Residue-by-Residue Lessons from a Designed Three-Helix Binder

The target was a glyoxalase/fosfomycin resistance/dioxygenase domain-containing protein from Staphylococcaceae. Its sequence, which may be one domain of the whole, is:
Target: MIKAVQYFNYSNALEALEFYEKNFDAVINTKIMASDPKFAAGLDEMGMSAEDAETFVMNAEFEVLGQRFMASSTWQHKDIDNSGAIITFVFDSNNEEELNAVTNLYNKAVEAGCRVDMKLGPTEWTRYFASFKDPYSINWMISGE

The binder was a minibinder of 82 residues, and it began as:
Starting design: SETPEELIERFEREAAEIAQQALEQGLEVGDIFDLLLQHLNLFMAANLDEEDDEEVEAELIELFFAIAGKARQVAEEQAANQ

Modelled complex:
Amino acid sequence: MIKAVQYFNYSNALEALEFYEKNFDAVINTKIMASDPKFAAGLDEMGMSAEDAETFVMNAEFEVLGQRFMASSTWQHKDIDNSGAIITFVFDSNNEEELNAVTNLYNKAVEAGCRVDMKLGPTEWTRYFASFKDPYSINWMISGE
Amino acid sequence: SETPEELIERFEREAAEIAQQALEQGLEVGDIFDLLLQHLNLFMAANLDEEDDEEVEAELIELFFAIAGKARQVAEEQAANQ
């Protein structure tokens, strides 16, 4: 069975996860930090400092609006270009619970300072559409049919 | 279905091949590390059930560190010989 996996690298994945938990109501299902004492020998072998390990995410799994994502930090905070990544939440605009959930996400993203490219509202093709970019360059879209 | 031992051996084989190919392609240490970590995490997501087997997970992570550490050493030795 073929599956697609949404996997993002972040220069600072810990910061990104904290942002999503606070501002996107993300549910953090897994967060394995390099600073876990069981990795001490491995960190030395890799040449990772204890300071860098404090913020290095080895593995994360989180959910936004019930959708699963994976994440990890890049080696030595290496820059990563996520600006081409787009996540679109397609929802049923006749479902009040779904409409409220996406509206809440949009409002919290605006309050958090995400760059709004298209304000939540109608377009020629759908009743509810929004587009915004988070501080880590990932594009988020909401599309209600 | 794979036993835990078979699953661990498969990861070791796959990760070692990824590391070898990355070294042959001349990838930098940081890129090799990121690739191996991505493989570890995708492997765990695909092969470990929702009730994680902590012992298997620990073995895979230890193998990751060993393989990534060896790859870093080889890459550094190759750079030093130029």

Structures and binding effects alike were calculated here; none was measured in the laboratory.

In the starting model, helices 2 and 3 of the binder made the contacts. On helix 2, F33 lay against the target's M46, F56 and W75, and L37 against its F56, M58 and S72. D31 and D34 formed salt bridges with the target's K78, while N41 hydrogen-bonded to its Y7 and to the backbone of M58. On helix 3, I61, F64, F65 and A68 gave a mostly greasy face, touching the target's F39, M46 and M58, and R72 bonded to the backbone of E45 and M46. Each trial below was made on the best design so far, called the parent.

1. The first trial paired two replacements, L37→Y on helix 2 and A68→I on helix 3. Following them, the target was predicted to be bound far worse than by the parent, which stayed as it was. L37 had sat against the target's F56, M58 and S72, and A68 against its M46. With both changes in place, the complex could no longer be modelled with confidence, so no new contacts can be read. Both new side chains are larger, and crowding is a possible reason, but the pair does not show which one mattered.

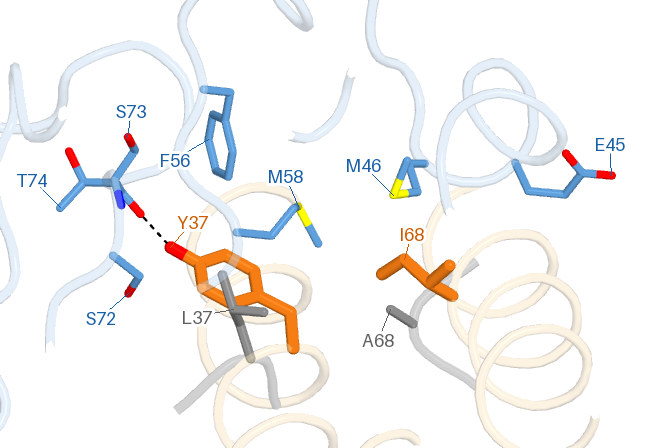
Close-up of L37→Y and A68→I near the target's M46, F56, M58 and S72, with the old side chains gray, the new ones orange and the target's residues blue. Throughout, dashed lines are the polar contacts of just the one model drawn; the text follows the consensus of the predictions, so the two can differ.

2. The second trial made one replacement, A58→T on helix 3. It appeared beneficial to binding in the prediction, and T58 was carried forward into a new parent. A58 had made no steady contact with the target. T58 formed a hydrogen bond to the target's K38, and the neighboring E57 came to rest against I32. The likely reason is that threonine brings a hydroxyl group, which alanine lacks, to a place where a polar partner was available.

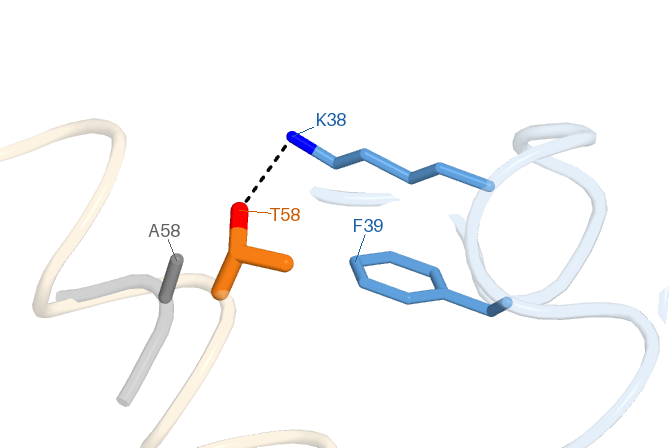
Close-up of A58→T near the target's K38 and F39.

3. The third trial made the replacement Q38→I on helix 2. It was predicted to have about no effect on binding, and the parent was kept. Q38 had touched the target's Y7 and hydrogen-bonded to its N9. I38 kept the contact with Y7 but lost the bond, while the binder's E54 gained a salt bridge with the target's K38. Perhaps the greasy contact with Y7 was enough to hold this position level.

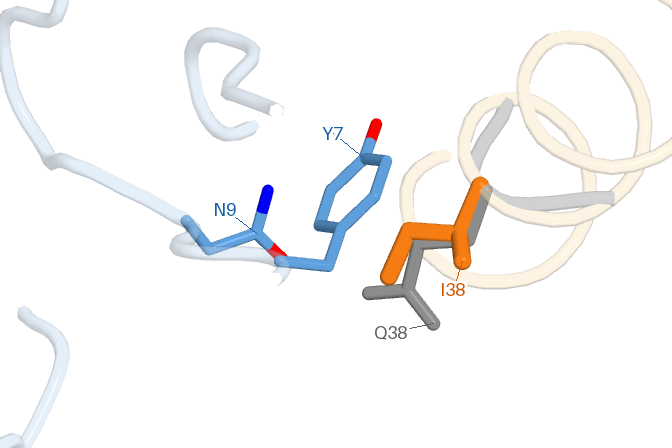
Close-up of Q38→I near the target's Y7 and N9.

4. The fourth trial made the replacement F33→H on helix 2. Following it, the target was predicted to be bound about as well as by the parent, which remained in place. F33 had lain against the target's M46, F56 and W75, and H33 touched the same three residues. Elsewhere E54 gained a salt bridge with the target's K38, while T58 lost its hydrogen bond there and E57 left I32. Histidine is also aromatic, which may be why it could stand in for phenylalanine.

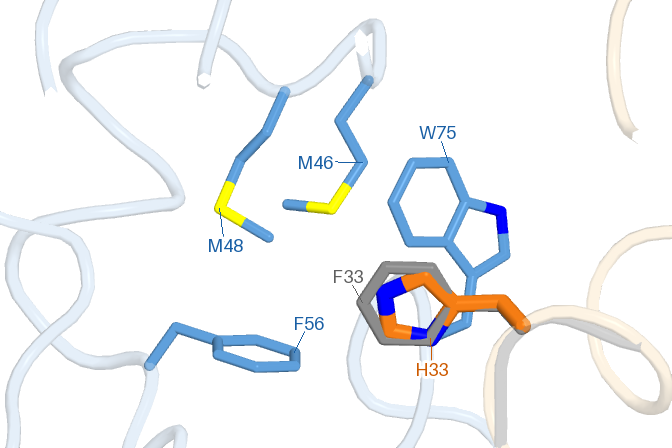
Close-up of F33→H near the target's M46, F56 and W75.

5. The fifth trial returned to position 38 with the replacement Q38→E. It appeared more or less inconsequential for predicted binding, and the parent did not change. As with isoleucine, the contact with the target's Y7 survived and the hydrogen bond to N9 was lost. Since a greasy and a charged side chain both came out level, that bond probably contributed little.

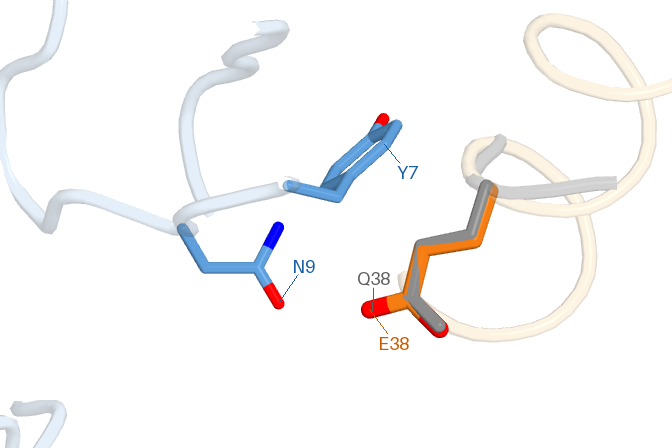
Close-up of Q38→E near the target's Y7 and N9.

6. The sixth trial made the replacement N41→I on helix 2. It was predicted to weaken binding greatly, and the parent was retained. N41 had hydrogen-bonded to the target's Y7 and to the backbone of M58, while also touching Y7 and N59. With I41, no trustworthy model of the complex emerged. Isoleucine's side chain cannot form hydrogen bonds, so the loss of both is the likely cause.

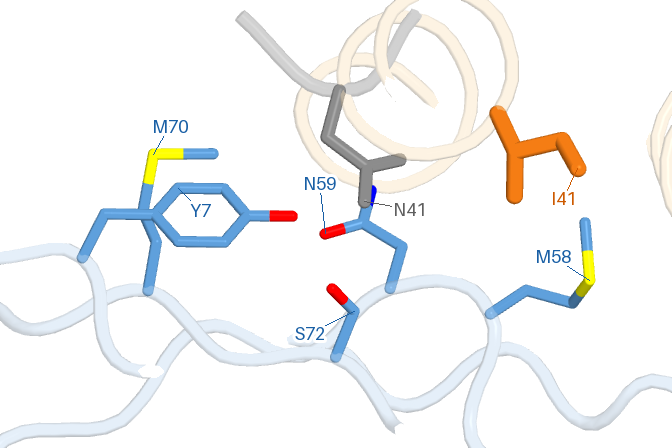
Close-up of N41→I, laid onto the earlier design's pose, near the target's Y7, M58 and N59.

7. The seventh trial paired G30→A and L37→G, both on helix 2. Following them, the target was predicted to be bound far worse than by the parent, which stood. A30 settled against the target's W75, where G30 had only grazed W75 and K78. G37, however, gave up L37's contacts with F56, M58 and S72 and merely brushed Y7. Glycine has no side chain to fill a greasy site, so L37→G is the likelier culprit, though the pair does not prove it.

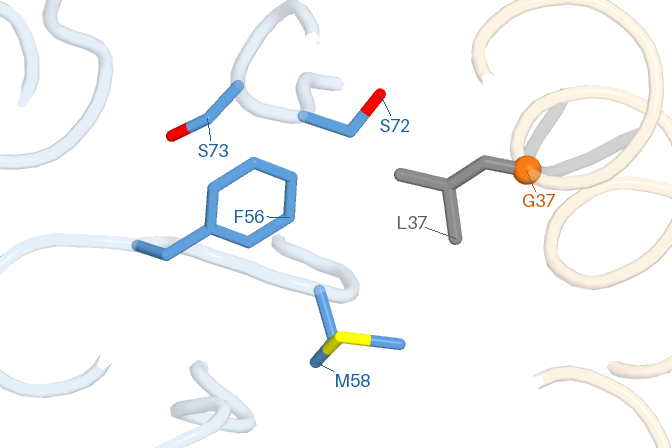
Close-up of L37→G near the target's F56, M58 and S72.

8. The eighth trial paired F33→Y and M44→F on helix 2. Together they appeared detrimental to predicted binding, and the parent was unchanged. Y33 gained a hydrogen bond to the backbone of the target's M46 and stayed against M46 and W75, but lost F56. F44 only skimmed I32 and N59, where M44 had rested on N59. E57 also lost I32. The added bond may not have repaid the lost greasy contact, but the two replacements cannot be separated.

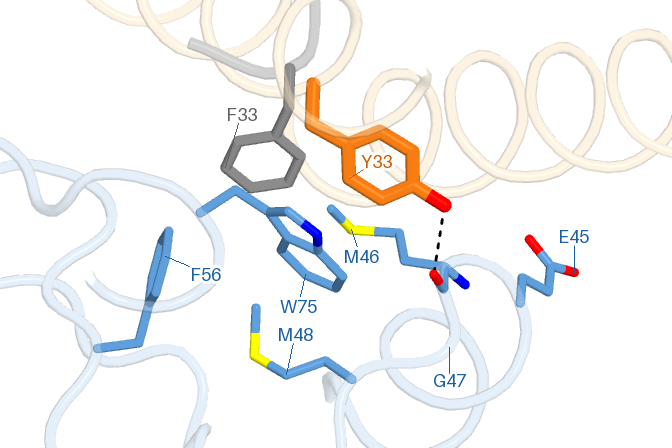
Close-up of F33→Y near the target's M46, F56 and W75.

9. The ninth trial paired Q38→I on helix 2 with F65→I on helix 3. The pair was predicted to improve binding, and both residues were carried forward into a new parent. I38 again kept the target's Y7 and lost the bond to N9. F65 had touched F39, G42, L43, M46 and M58; I65 kept F39, G42 and M46, dropped L43 and M58, and added E45. R72 also reached G47. Because Q38→I alone had come out level, the gain points toward F65→I or the combination. A smaller greasy side chain may simply fit better here.

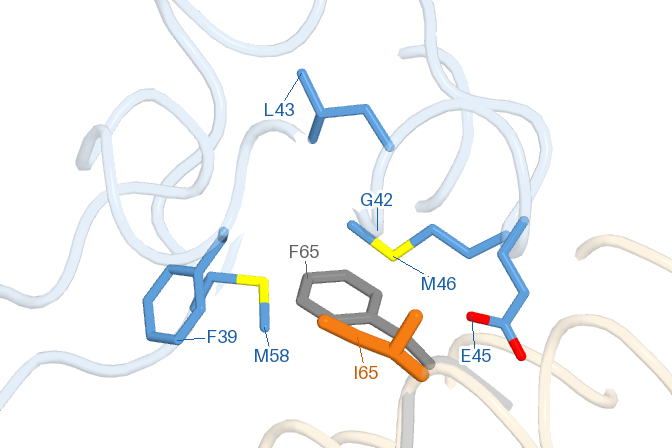
Close-up of F65→I near the target's F39, G42, E45, M46 and M58.

10. The tenth trial made the replacement A66→K on helix 3. Following it, the target was predicted to be bound about as well as by the parent, which was kept. A66 had only grazed the target's E45, and so did K66. Opposite charges might have been expected to pair, but no salt bridge appeared in the model, which is consistent with the level result.

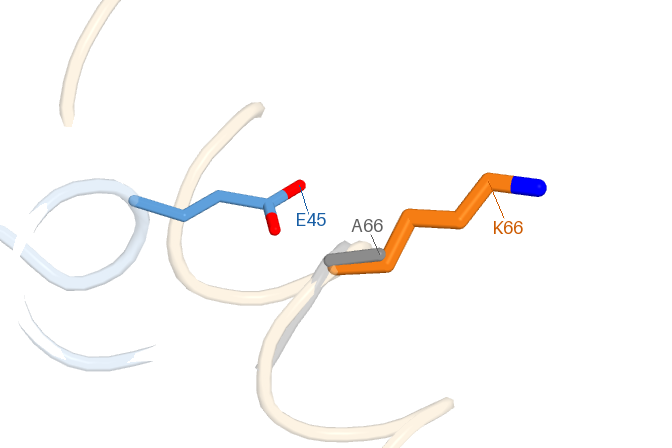
Close-up of A66→K near the target's E45.

11. The eleventh trial made the replacement R72→K on helix 3. It appeared roughly inconsequential for predicted binding, and the parent stayed. R72 had lain against the target's M46, G47 and W75; K72 kept G47 and W75. Other contacts shifted: E57 formed a salt bridge with the target's K38 and L40 met F39, while T58 lost its bond to K38, L37 lost S72 and I61 lost I32. Lysine keeps the positive charge and a long chain, which may explain the tolerance.

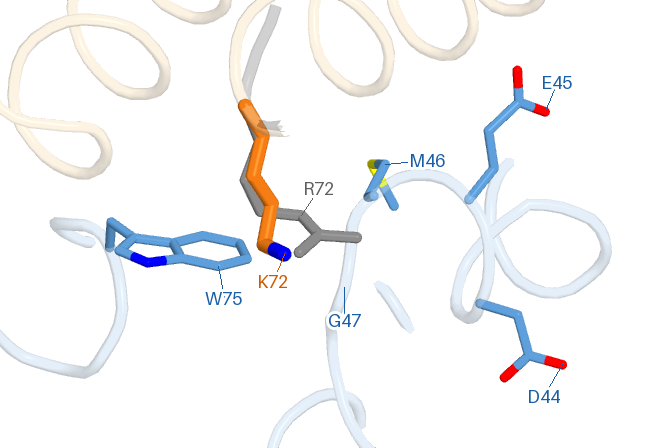
Close-up of R72→K near the target's M46, G47 and W75.

12. The twelfth trial paired G30→I on helix 2 with R72→I on helix 3. The pair was predicted to weaken binding, and the parent held. I30 gained firm contact with the target's W75 and K78, but I72 lost G47 and only skimmed M46 and W75. I65 also exchanged E45 for L43. The shorter side chain at 72 may have cost more than the new one at 30 returned, though the pair leaves this open.

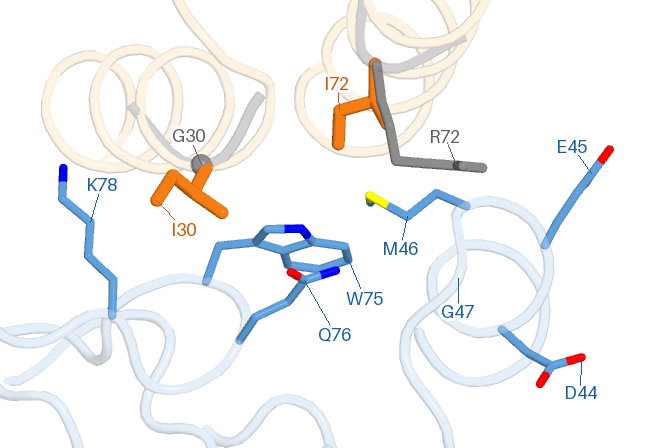
Close-up of G30→I and R72→I near the target's M46, G47, W75 and K78.

13. The thirteenth trial paired F33→Q and L42→R on helix 2. Following them, the target was predicted to be bound worse than by the parent, which stayed in place. Q33 bonded to the backbone of the target's M46 and kept W75, but no longer lay against M46 or F56. R42 touched Y7 and M70 and lost V5. D31 and D34 gained hydrogen bonds to Q76 and T74, yet D34 lost its salt bridge with K78. Two greasy residues had become polar, which probably suited this surface poorly.

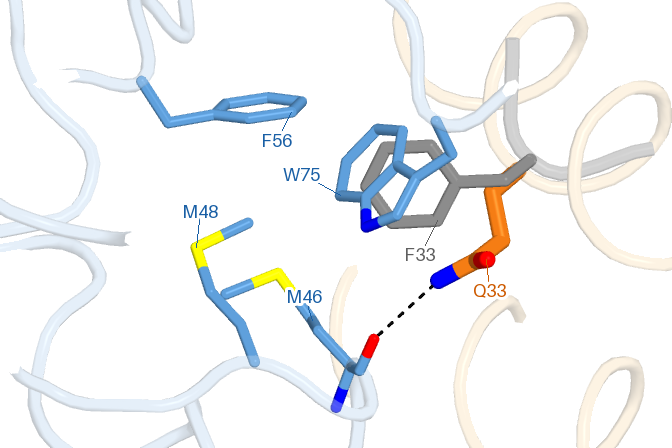
Close-up of F33→Q near the target's M46, F56 and W75.

14. The fourteenth trial paired N41→M on helix 2 with R72→W on helix 3. Together they appeared strongly detrimental to predicted binding, and the parent was not replaced. N41 had bonded to the target's Y7 and the backbone of M58, and R72 had touched M46, G47 and W75. No reliable model of the changed complex was obtained. Methionine, like the isoleucine tried earlier at 41, is a poor substitute for asparagine's hydrogen bonding, but the share owed to W72 is unknown.

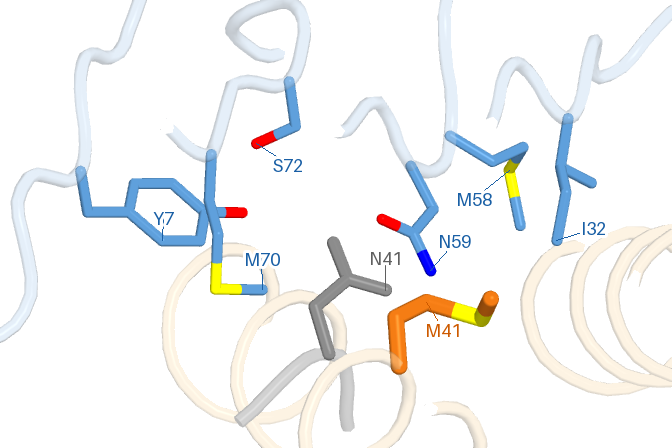
Close-up of N41→M, laid onto the earlier design's pose, near the target's Y7, M58 and N59.

15. The fifteenth trial paired F33→Y on helix 2 with E54→Q on helix 3. The pair was predicted to weaken binding, and the parent remained. Y33 again gained the bond to the backbone of the target's M46 and lost F56. Q54 gave up a glancing touch on K38. I61 gained M58, and F64 and A68 gained M46, while I65 lost E45 and R72 lost G47. The contacts do not settle the cause, although tyrosine at 33 had now fared badly in two different pairs.

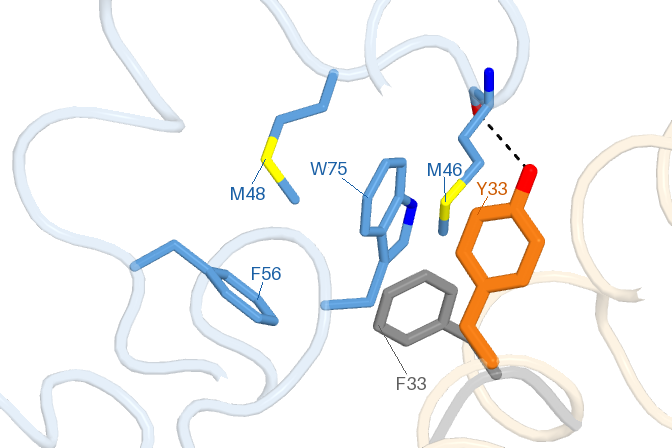
Close-up of F33→Y near the target's M46, F56 and W75.

16. The sixteenth trial made the replacement D34→S on helix 2. Following it, the target was predicted to be bound worse than by the parent, which was retained. D34 had touched the target's T74, bonded to the backbone of W75 and formed a salt bridge with K78; S34 only brushed W75. E57 gained a salt bridge with the target's K38, while L37, T58 and I61 lost the same contacts as in the R72→K trial. That shift had come out level there, so the lost negative charge at 34 is the likelier reason.

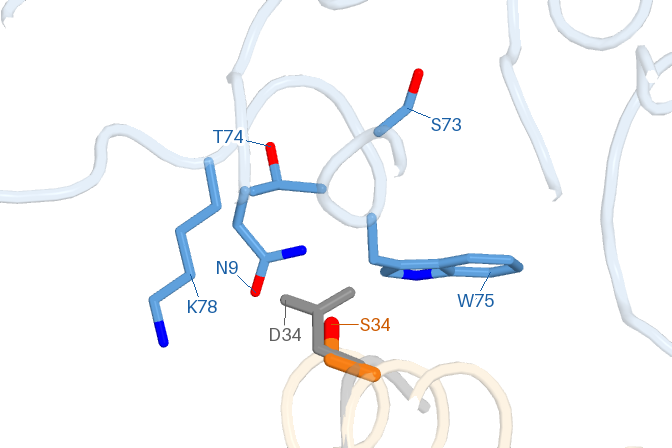
Close-up of D34→S near the target's T74, W75 and K78.

17. The seventeenth trial made the replacement M44→H on helix 2. It appeared nearly inconsequential for predicted binding, and the parent carried on. M44 had only grazed the target's N59, and H44 made no steady contact. The now familiar exchange near the target's K38 occurred again, with E57 gaining a salt bridge and T58 losing its bond. A residue with so little contact probably had little to lose.

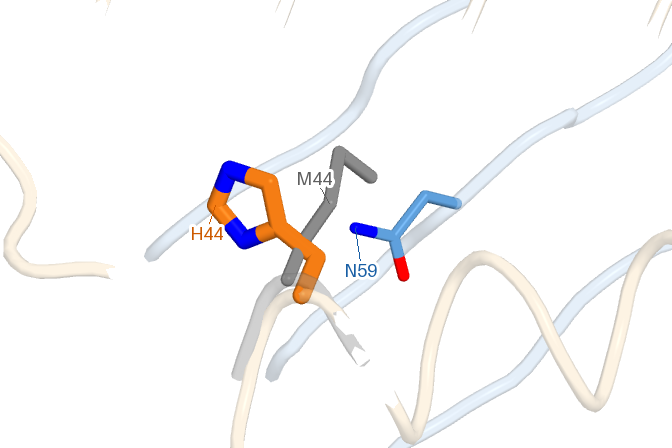
Close-up of M44→H near the target's N59.

18. The eighteenth trial paired D34→R on helix 2 with A66→N on helix 3. The pair was predicted to weaken binding greatly, and the parent was kept. D34 had held the target's K78 by a salt bridge; A66 had only grazed E45. The changed complex could not be placed with any confidence. Arginine would set a positive charge near the positive K78, so repulsion is a plausible cause, though N66 was present too.

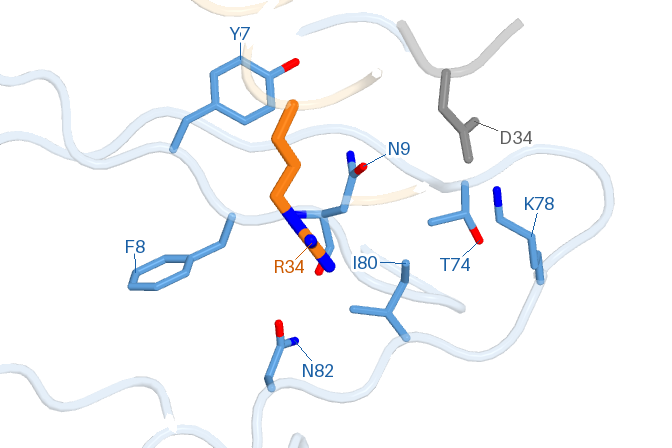
Close-up of D34→R, laid onto the earlier design's pose, near the target's T74 and K78.

The best design overall was therefore the parent from the ninth trial, which differs from the start by A58→T, Q38→I and F65→I. It was predicted to bind far better than the starting design.
Final design: SETPEELIERFEREAAEIAQQALEQGLEVGDIFDLLLIHLNLFMAANLDEEDDEEVETELIELFIAIAGKARQVAEEQAANQ

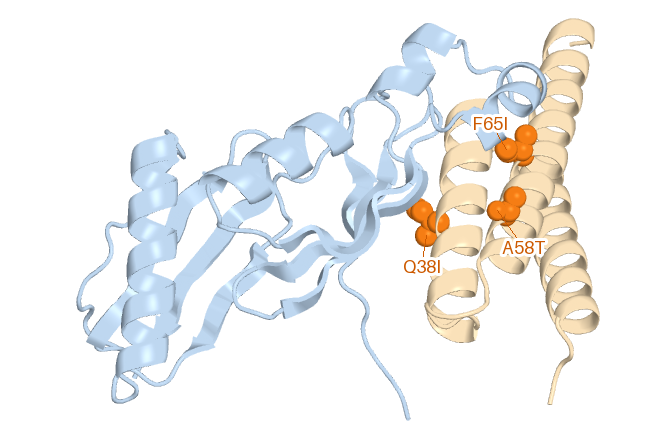
The whole final complex, with the target pale blue, the binder pale orange and the side chains that differ from the start shown as orange spheres.

What this target wants from a binder

The predictions favor a greasy center with well-placed polar contacts around it. Position 33 should carry an aromatic side chain against the target's M46, F56 and W75: phenylalanine served, histidine matched it, and tyrosine and glutamine appeared only in pairs that fell behind. Position 37 seems to need leucine's bulk and greasiness against F56, M58 and S72, although tyrosine and glycine were each tried only with a partner. At 65, isoleucine is favored over phenylalanine, with the caution that it arrived alongside I38.

The polar positions look more exacting. N41 should stay, since its bonds to Y7 and the backbone of M58 had no substitute in isoleucine, nor apparently in methionine. Position 34 wants a negative charge facing K78; serine was worse, and arginine came in a pair that was far worse. D31 faces the same lysine but was never varied. At 58, threonine is favored for its bond to the target's K38, though later trials lost that bond and still came out level. Position 72 accepts arginine or lysine, while isoleucine and tryptophan were seen only in losing pairs.

Positions 38, 44 and 66 are more forgiving: single replacements there came out about level. The predictions advise against removing greasy bulk at 37, replacing N41 with a greasy residue, or losing the negative charge at 34. They also warn that a new hydrogen bond or salt bridge need not make up for a lost contact elsewhere.